Client: The target is a bacterial S-adenosylmethionine decarboxylase proenzyme, and the site is a mostly helical surface bordered by loops.

The target sequence is: MNKPLGRHILCEAYGCNPEVLTSRALVEAVMVDAALQAGAEIREVAFHQFSPQGVSGVVVISESHLAIHTWPEYGYAAIDVFTCGDRVDPWDACQRLLTEFGATHSTTTEIERGKFEHQPQPREQEVANPA

The starting nanobody is: QVQLQESGGGLVQPGGSLRLSCAASGFTSNVLLMSWVRQAPGEGREWVSSIFIRSGFKYYDDSVKGRFTIARDNVKNTLYLLMDSLKSDDTAVYYCTTLEIDEELGRAVFVWGQGTQVTVSS

The two are predicted to dock like this:
């Protein structure tokens, strides 16, 4: 009954081309494309290419983020799609990512975030007080 | 597999323009994206621009944004790279490439053209 604050899709992408996964340019392009096609509004993009290989990055959208880390040596990418609100379907974004990366096999898990037993009670902001 | 043939390279002065073409035959729904990749002597391959086949989304490397335009003619299956405001740093062999699903291997693979030389020199 209680609606979670967000939906978090953890996606294991297998069988991707290692040359795609090692290219910061291509990984960034795929992540941005999937986000836009899923209806997201992009706020920031940050991607880093590791030596000797592998890319880690994040696309910050108005309703949370997408993140990735690639292991080109295994043809594998660990993908996170976290959304809040109803505007962007994280499953749609995940499916677009899998297609664009050319993954041949995947597993996905949805985790609800910000789930409460009772309606959360908002608090007034307080002056921070070190414990 | 798709077959790719580039054309349109040449010698041009700084500030000049060129249009590269890449004719693709055997194009199928297995093609995920097409790209222009360049390689200068003694350098690694640099991904210049890509277009995603299903979405039409266009990616540009920061070094070419605002100067290069990627375009695709869906009827002819021809990929273009319009290159404006060329600089000496743009001198390279430019390759057309596709990323496509190889159903026998069960994974995505690149298919490469032969390349076309672009030289920017006064």
């Amino acid at each position: 009954m209680n609606k979670p604050l967000g939906r978090h899709i953890l996606c294991e992408a297998y069988g991707c081309n290692p040359e795609v996964l090692t290219s910061r340019a291509l990984v960034e392009a795929v992540m941005v494309d999937a986000a836009l096609q899923a209806g997201a509004e992009i706020r920031e993009v940050a991607f880093h290419q590791f030596s000797p290989q592998g890319v880690s990055g994040v696309v910050v959208i108005s309703e949370s983020h997408l993140a990735i880390h690639t292991w080109p040596e295994y043809g594998y990418a660990a993908i996170d799609v976290f959304t809040c609100g109803d505007r962007v379907d994280p499953w749609d974004a995940c499916q677009r990512l899998l297609t664009e990366f050319g993954a041949t096999h995947s597993t996905t898990t949805e985790i609800e975030r910000g789930k409460f037993e009772h309606q959360p009670q908002p608090r007034e902001q307080e002056v921070a007080n070190p414990a | 597999q798709v077959q790719l043939q580039e054309s349109g390279g040449g010698l041009v002065q700084p500030g000049g323009s060129l249009r590269l073409s890449c004719a693709a035959s055997g194009f199928t729904s297995n093609v995920l994206l097409m790209s222009w990749v360049r390689q200068a002597p003694g350098e690694g391959r640099e991904w210049v621009s890509s277009i995603f086949i299903r979405s039409g989304f266009k990616y540009y490397d920061d070094s070419v944004k605002g100067r290069f335009t990627i375009a695709r003619d869906n009827v002819k299956n021809t990929l273009y790279l319009l290159m404006d405001s060329l600089k000496s740093d743009d001198t390279a062999v430019y390759y057309c490439t596709t990323l496509e699903i190889d159903e026998e291997l069960g994974r995505a693979v690149f298919v490469w053209g032969q390349g076309t030389q672009v030289t920017v020199s006064s």

How do they meet?

Consultant: All structures and binding changes here come from computation, not from experiment. Residues are numbered sequentially along each chain, not by an antibody scheme.

In the binder's CDR2, Phe52 rests against target Ala29, Val30, Asp33 and Glu100, Phe57 against Val32, Asp33 and Leu36, and Tyr59 against Ala25 and Ala29. Ser55 hydrogen-bonds to target Asp33 and touches Gln37. In CDR3, Leu99 meets target Val20, the Ala108 backbone hydrogen-bonds to Asn17, and Phe110 covers Asn17, Glu19, Val20 and Leu26. Framework Trp47 also meets target Leu26. This design is our initial template, meaning the best so far, against which each candidate is judged.

Client: What happens with phenylalanine in place of Leu32, methionine in place of Phe57 and phenylalanine in place of Tyr59?

Consultant: The modelled interaction gets much weaker. The binder's Leu32, in CDR1, only grazes target Thr99 and Glu100, while the two CDR2 rings lie along the target helix. The candidate has no reliable placement, and the loss cannot be assigned to any one substitution.

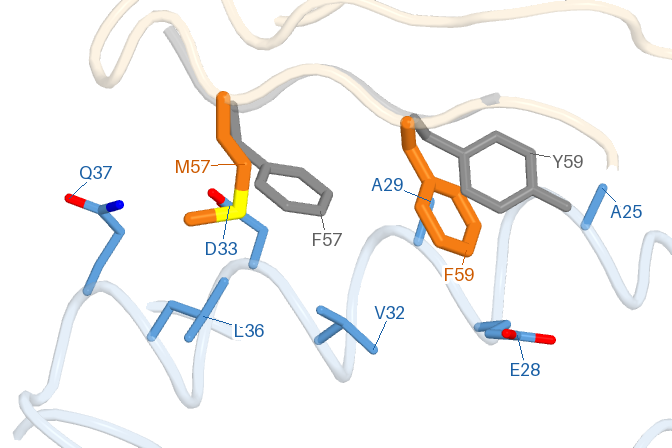
Phenylalanine in place of Tyr59 and methionine in place of Phe57 are overlaid on the template pose near target Ala25, Ala29, Val32 and Leu36, with old side chains gray, new ones orange and target residues blue. Each close-up shows one of several predicted models, with close polar atoms joined by dashes; some don't hold up in repeat predictions, and the text doesn't count them.

Client: And aspartate in place of Ser35, in CDR1?

Consultant: It scores far below the template. Serine sits at the edge of target Leu26, and with aspartate no dependable complex emerges. A charge may be costly beside that hydrophobic side chain.

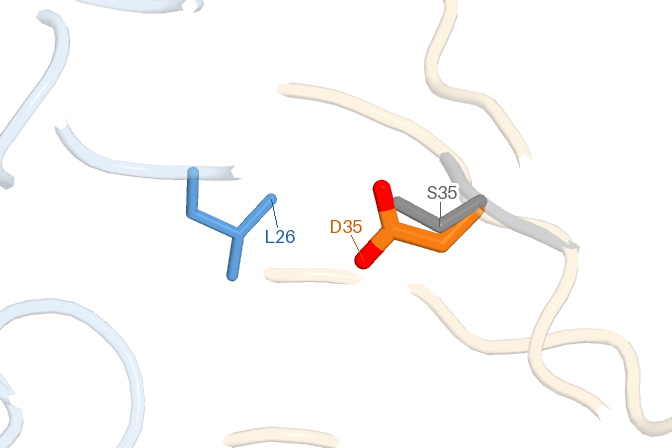
Aspartate in place of Ser35 is overlaid on the template pose beside target Leu26.

Client: What about arginine in place of Phe110?

Consultant: That is predicted to be very damaging. The ring covers a patch including target Val20 and Leu26, which probably suits a charged group poorly. Where arginine would sit is uncertain.

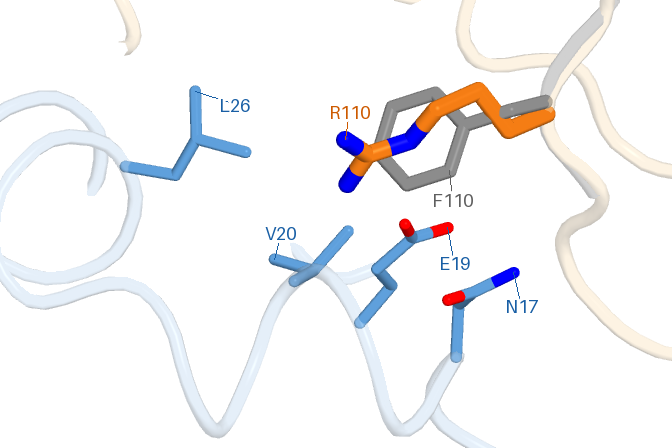
Arginine in place of Phe110 is overlaid near target Asn17, Glu19, Val20 and Leu26.

Client: How does histidine in place of Arg107, in CDR3, fare?

Consultant: It makes a much poorer predicted binder, with no trustworthy pose. Arginine only brushes target Gly15 and Thr104, so the contacts do not explain such a large loss.

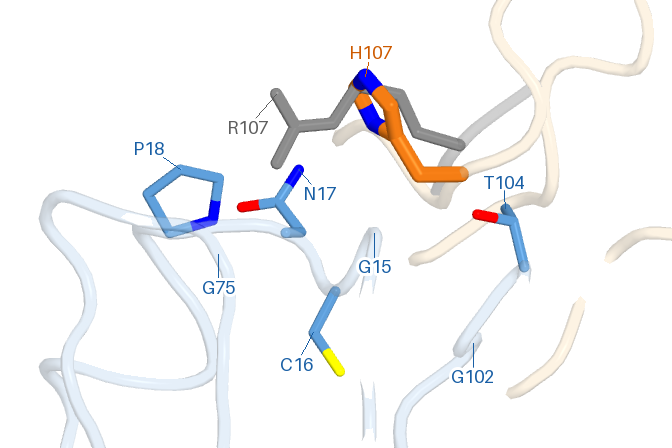
Histidine in place of Arg107 is overlaid near target Gly15, Asn17 and Thr104.

Client: And arginine in place of Val109?

Consultant: This candidate is predicted to bind more weakly. The CDR3 valine lightly touches target Asn17, whereas arginine finds no consistent partner. It adds bulk and charge with no evident return.

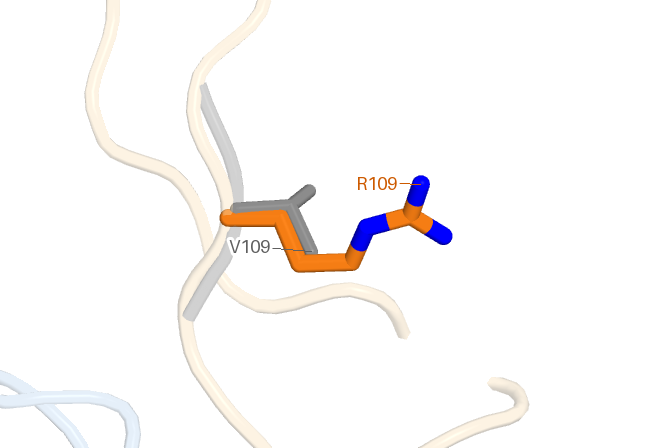
Arginine in place of Val109 is shown with the template laid onto the candidate's pose.

Client: What does alanine in place of Arg107 do?

Consultant: It scores below the template. The long, charged side chain that skims target Gly15 and Thr104 is gone, and the binder's placement becomes uncertain. Arginine may matter in a way its sparse contacts do not reveal.

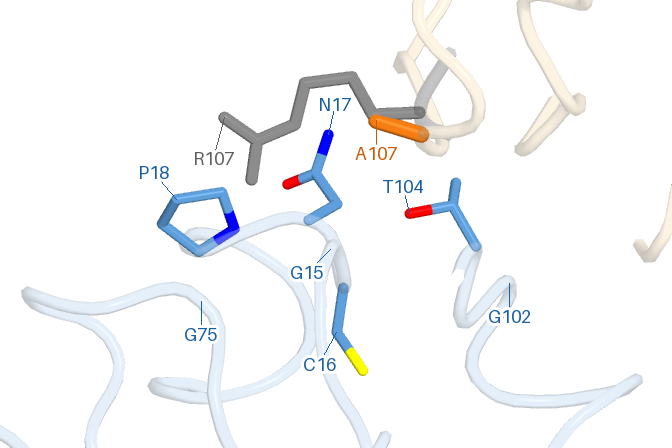
Alanine in place of Arg107 is overlaid near target Gly15, Asn17 and Thr104.

Client: And tyrosine in place of Ser35?

Consultant: The modelled interaction gets far weaker, and no convincing pose remains. Since both aspartate and tyrosine do badly, this spot near target Leu26 may only accommodate something small and neutral.

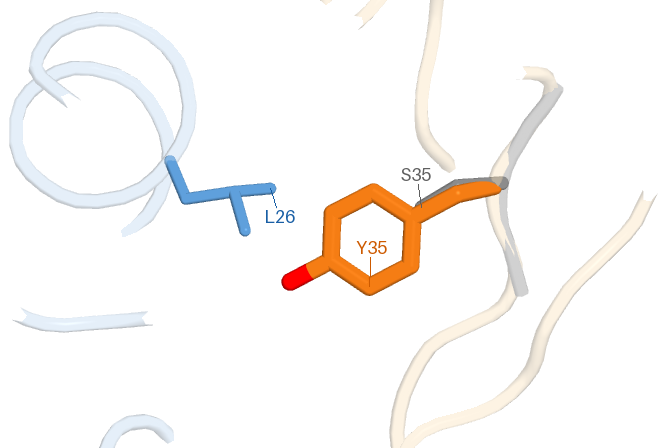
Tyrosine in place of Ser35 is overlaid beside target Leu26.

Client: How about tryptophan in place of Arg107?

Consultant: It is a poorer predicted binder. The nanobody sits differently, with tryptophan grazing target Tyr14 instead of Gly15 and Thr104. Neither small nor aromatic replacements match arginine, perhaps because it supports the loop's shape or supplies a useful charge.

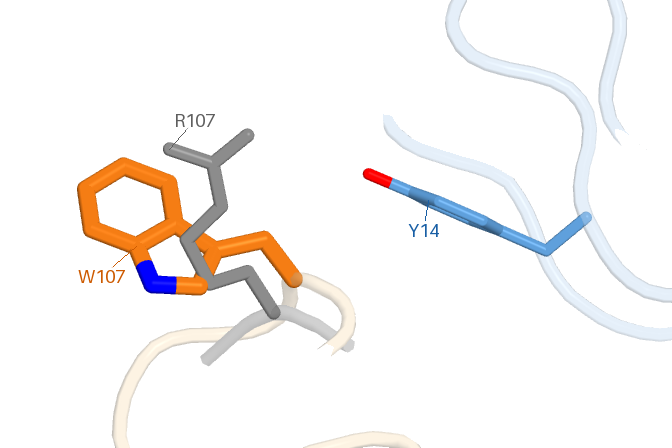
Tryptophan in place of Arg107 is shown near target Tyr14, with the template laid onto the candidate's pose.

Client: What about tryptophan in place of Tyr59, asparagine in place of Ile101 and glutamine in place of Ala108?

Consultant: Together they are predicted to be advantageous, and this candidate becomes the template. Where alanine offers just a backbone hydrogen bond to target Asn17, Gln108 hydrogen-bonds to Asn17 and to the backbone of target Thr99 and Glu100, and lies against Asn17 and Gly102. Its amide seems well suited to the exposed backbone at a helix end.

Trp59 keeps target Ala29 and trades Ala25 for Glu28. In CDR3, Asn101 has no regular contact, where isoleucine brushes target Gly102. Meanwhile Trp47 loses target Leu26, and Phe57 loses Asp33. The new hydrogen bonds may help, but no substitution can be credited alone.

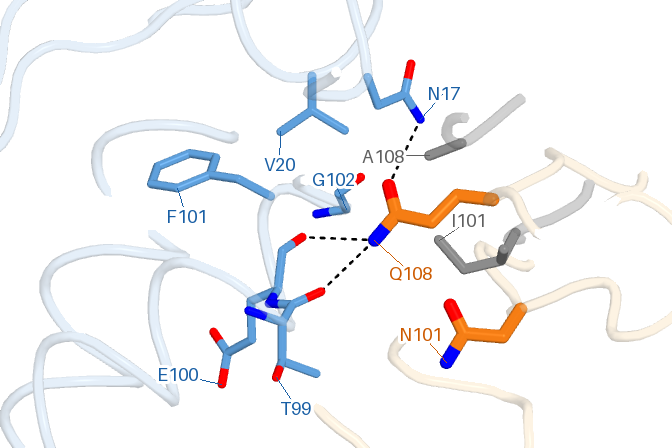
Glutamine in place of Ala108 and asparagine in place of Ile101 are shown with target Asn17, Thr99, Glu100 and Gly102.

Client: What comes of threonine in place of Phe52, valine in place of Phe57 and lysine in place of Trp59?

Consultant: The candidate scores far below the new template and cannot be placed reliably. It removes three CDR2 aromatics that cover the target helix from Glu28 to Leu36. Losing that broad packing is a likely cause, though their separate shares are unknown.

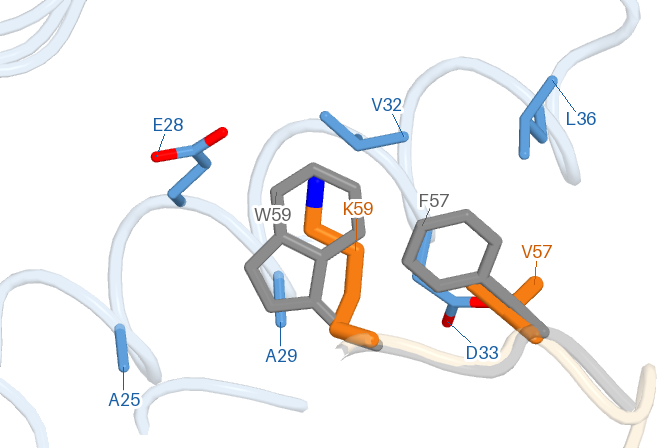
Lysine in place of Trp59 and valine in place of Phe57 are overlaid near target Glu28, Ala29, Val32 and Leu36.

Client: And valine in place of Phe110?

Consultant: It is predicted to bind much more weakly. In this template the ring reaches target Glu19, Val20 and Leu26. Valine, short and branched near the backbone, may lack the reach or shape needed, but its pose is too uncertain to tell.

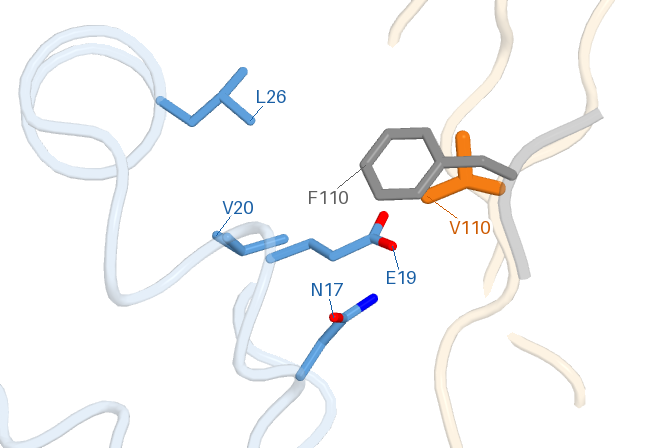
Valine in place of Phe110 is shown with target Asn17, Glu19, Val20 and Leu26.

Client: And leucine in place of Phe110?

Consultant: It is predicted to bind much more tightly, so leucine joins the template. Leu110 itself keeps only target Glu19, but Trp47 regains target Leu26, Phe57 regains Asp33, and Trp59 shifts from Glu28 to Ala25. Gln108 gives up a hydrogen bond to target Asn17. Leucine, uncharged, longer than valine and smaller than phenylalanine, may let the rest of the binder settle against the helix.

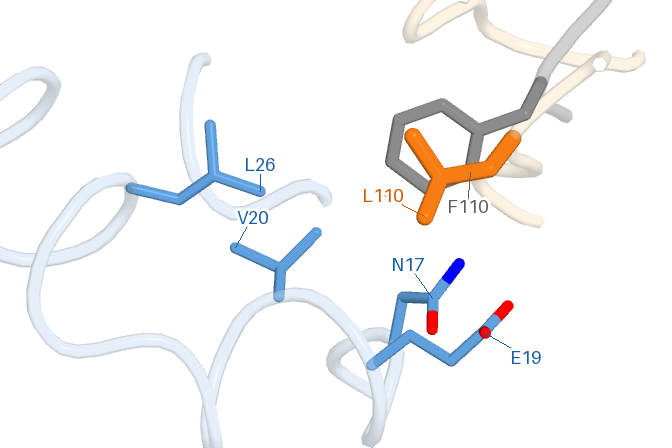
Leucine in place of Phe110 is shown with target Asn17, Glu19, Val20 and Leu26.

Client: What does lysine in place of Phe57 do?

Consultant: The modelled interaction gets much weaker, leaving no dependable pose. The ring spans target Val32, Asp33 and Leu36. Lysine could in principle pair with the aspartate, but probably cannot replace a flat surface against the two hydrophobic residues.

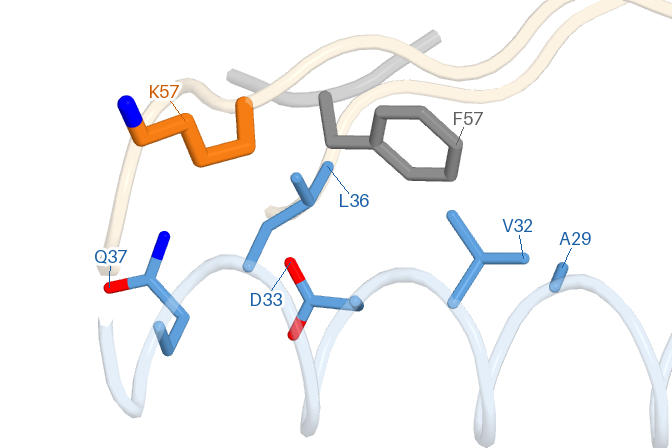
Lysine in place of Phe57 is shown with target Val32, Asp33 and Leu36.

Client: How does glycine in place of Arg54, in CDR2, fare?

Consultant: It scores above the template and is carried forward. Neither residue has a lasting contact with the target, so contacts do not explain the gain. Glycine might ease the turn of the loop.

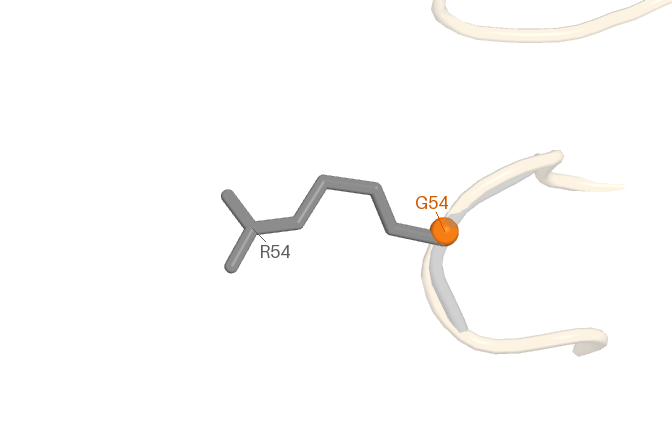
Glycine in place of Arg54 is shown, with no target residue close enough to draw.

Client: What about threonine in place of Ser50, leucine in place of Phe52 and arginine in place of Ser55?

Consultant: This CDR2 combination is predicted to be very damaging. Thr50 meets target Leu26 more fully than serine does, but Leu52 keeps only Asp33, losing Ala29 and Val30. Arg55 exchanges serine's hydrogen bond for salt bridges with target Asp33 and Glu100, while approaching the like charge of target Arg96.

Elsewhere, Phe57 gains target Ala29, but the binder's Leu32 leaves Glu100, and hydrogen bonds from Asn101 to target Thr99 and from Gln108 to target Asn17 disappear. The salt bridges apparently cannot offset all this, though no single substitution is isolated.

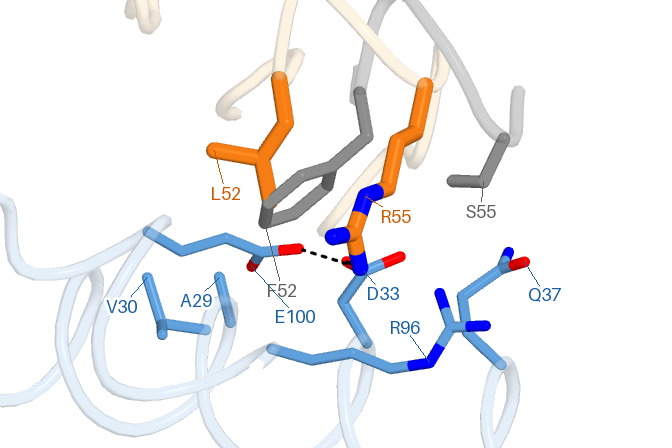
Leucine in place of Phe52 and arginine in place of Ser55 are shown with target Ala29, Val30, Asp33, Arg96 and Glu100.

Client: And arginine in place of Phe57?

Consultant: It makes a far poorer predicted binder, with no secure placement. As with lysine, the likely lesson is that target Val32 and Leu36 favor a nonpolar partner, despite the nearby Asp33.

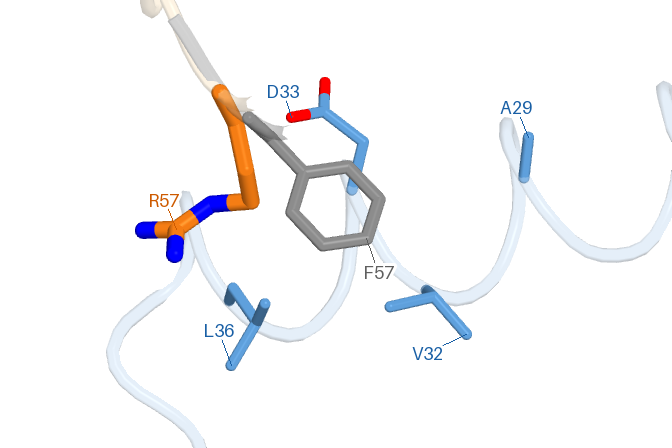
Arginine in place of Phe57 is shown with target Ala29, Val32, Asp33 and Leu36.

Client: What happens with leucine in place of Ser55?

Consultant: It scores far below the template, and its pose is uncertain. Serine fits against target Gln37 and hydrogen-bonds to Asp33. Leucine's bulkier side chain cannot make that bond, which plausibly accounts for the loss.

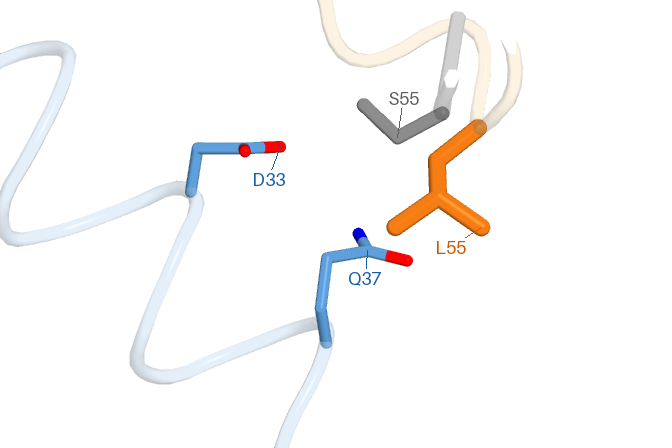
Leucine in place of Ser55 is overlaid near target Asp33 and Gln37.

Client: Which design is best overall?

Consultant: The one with glycine in place of Arg54, tryptophan in place of Tyr59, asparagine in place of Ile101, glutamine in place of Ala108 and leucine in place of Phe110. It is predicted to bind far more tightly than the start, with a confidently modelled interface. In this complex, Trp59 hydrogen-bonds to target Glu28, Asn101 bonds to the backbone of target Thr99, and framework Asp61 forms a salt bridge with target Arg24.

Its sequence is: QVQLQESGGGLVQPGGSLRLSCAASGFTSNVLLMSWVRQAPGEGREWVSSIFIGSGFKWYDDSVKGRFTIARDNVKNTLYLLMDSLKSDDTAVYYCTTLENDEELGRQVLVWGQGTQVTVSS

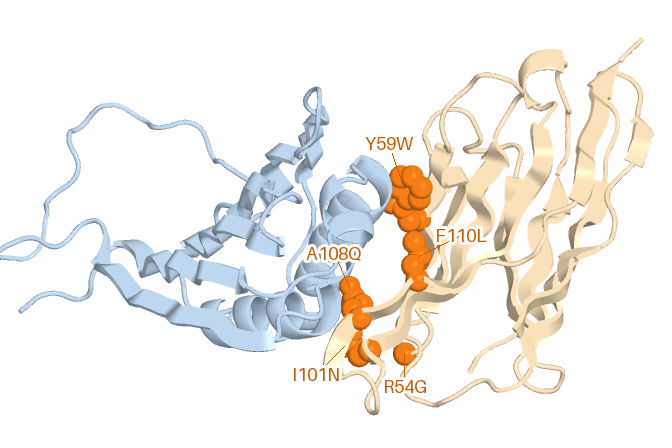
The whole complex shows the target in pale blue and the binder in pale orange, with side chains that differ from the start as orange spheres.

Client: So what does this target want from a binder?

Consultant: The predictions favor an aromatic face, made of Trp47, Phe52, Phe57 and Trp59, along the target helix from Ala25 to Leu36, with small, polar Ser55 bonding to target Asp33. In CDR3, they favor Leu99 against target Val20 and a medium-sized hydrophobic leucine at 110. The amides of Asn101 and Gln108 reach the target backbone at Thr99 and Glu100, though their benefit is seen only together with Trp59. The binder's Ser35, Gly54, Arg107 and Val109 are preferred to the alternatives tried, despite little or no contact.

The predictions argue against positive charge at binder positions 57, 109 and 110, valine at 110, bulk or negative charge at 35, leucine at 55, and stripping the aromatics from CDR2.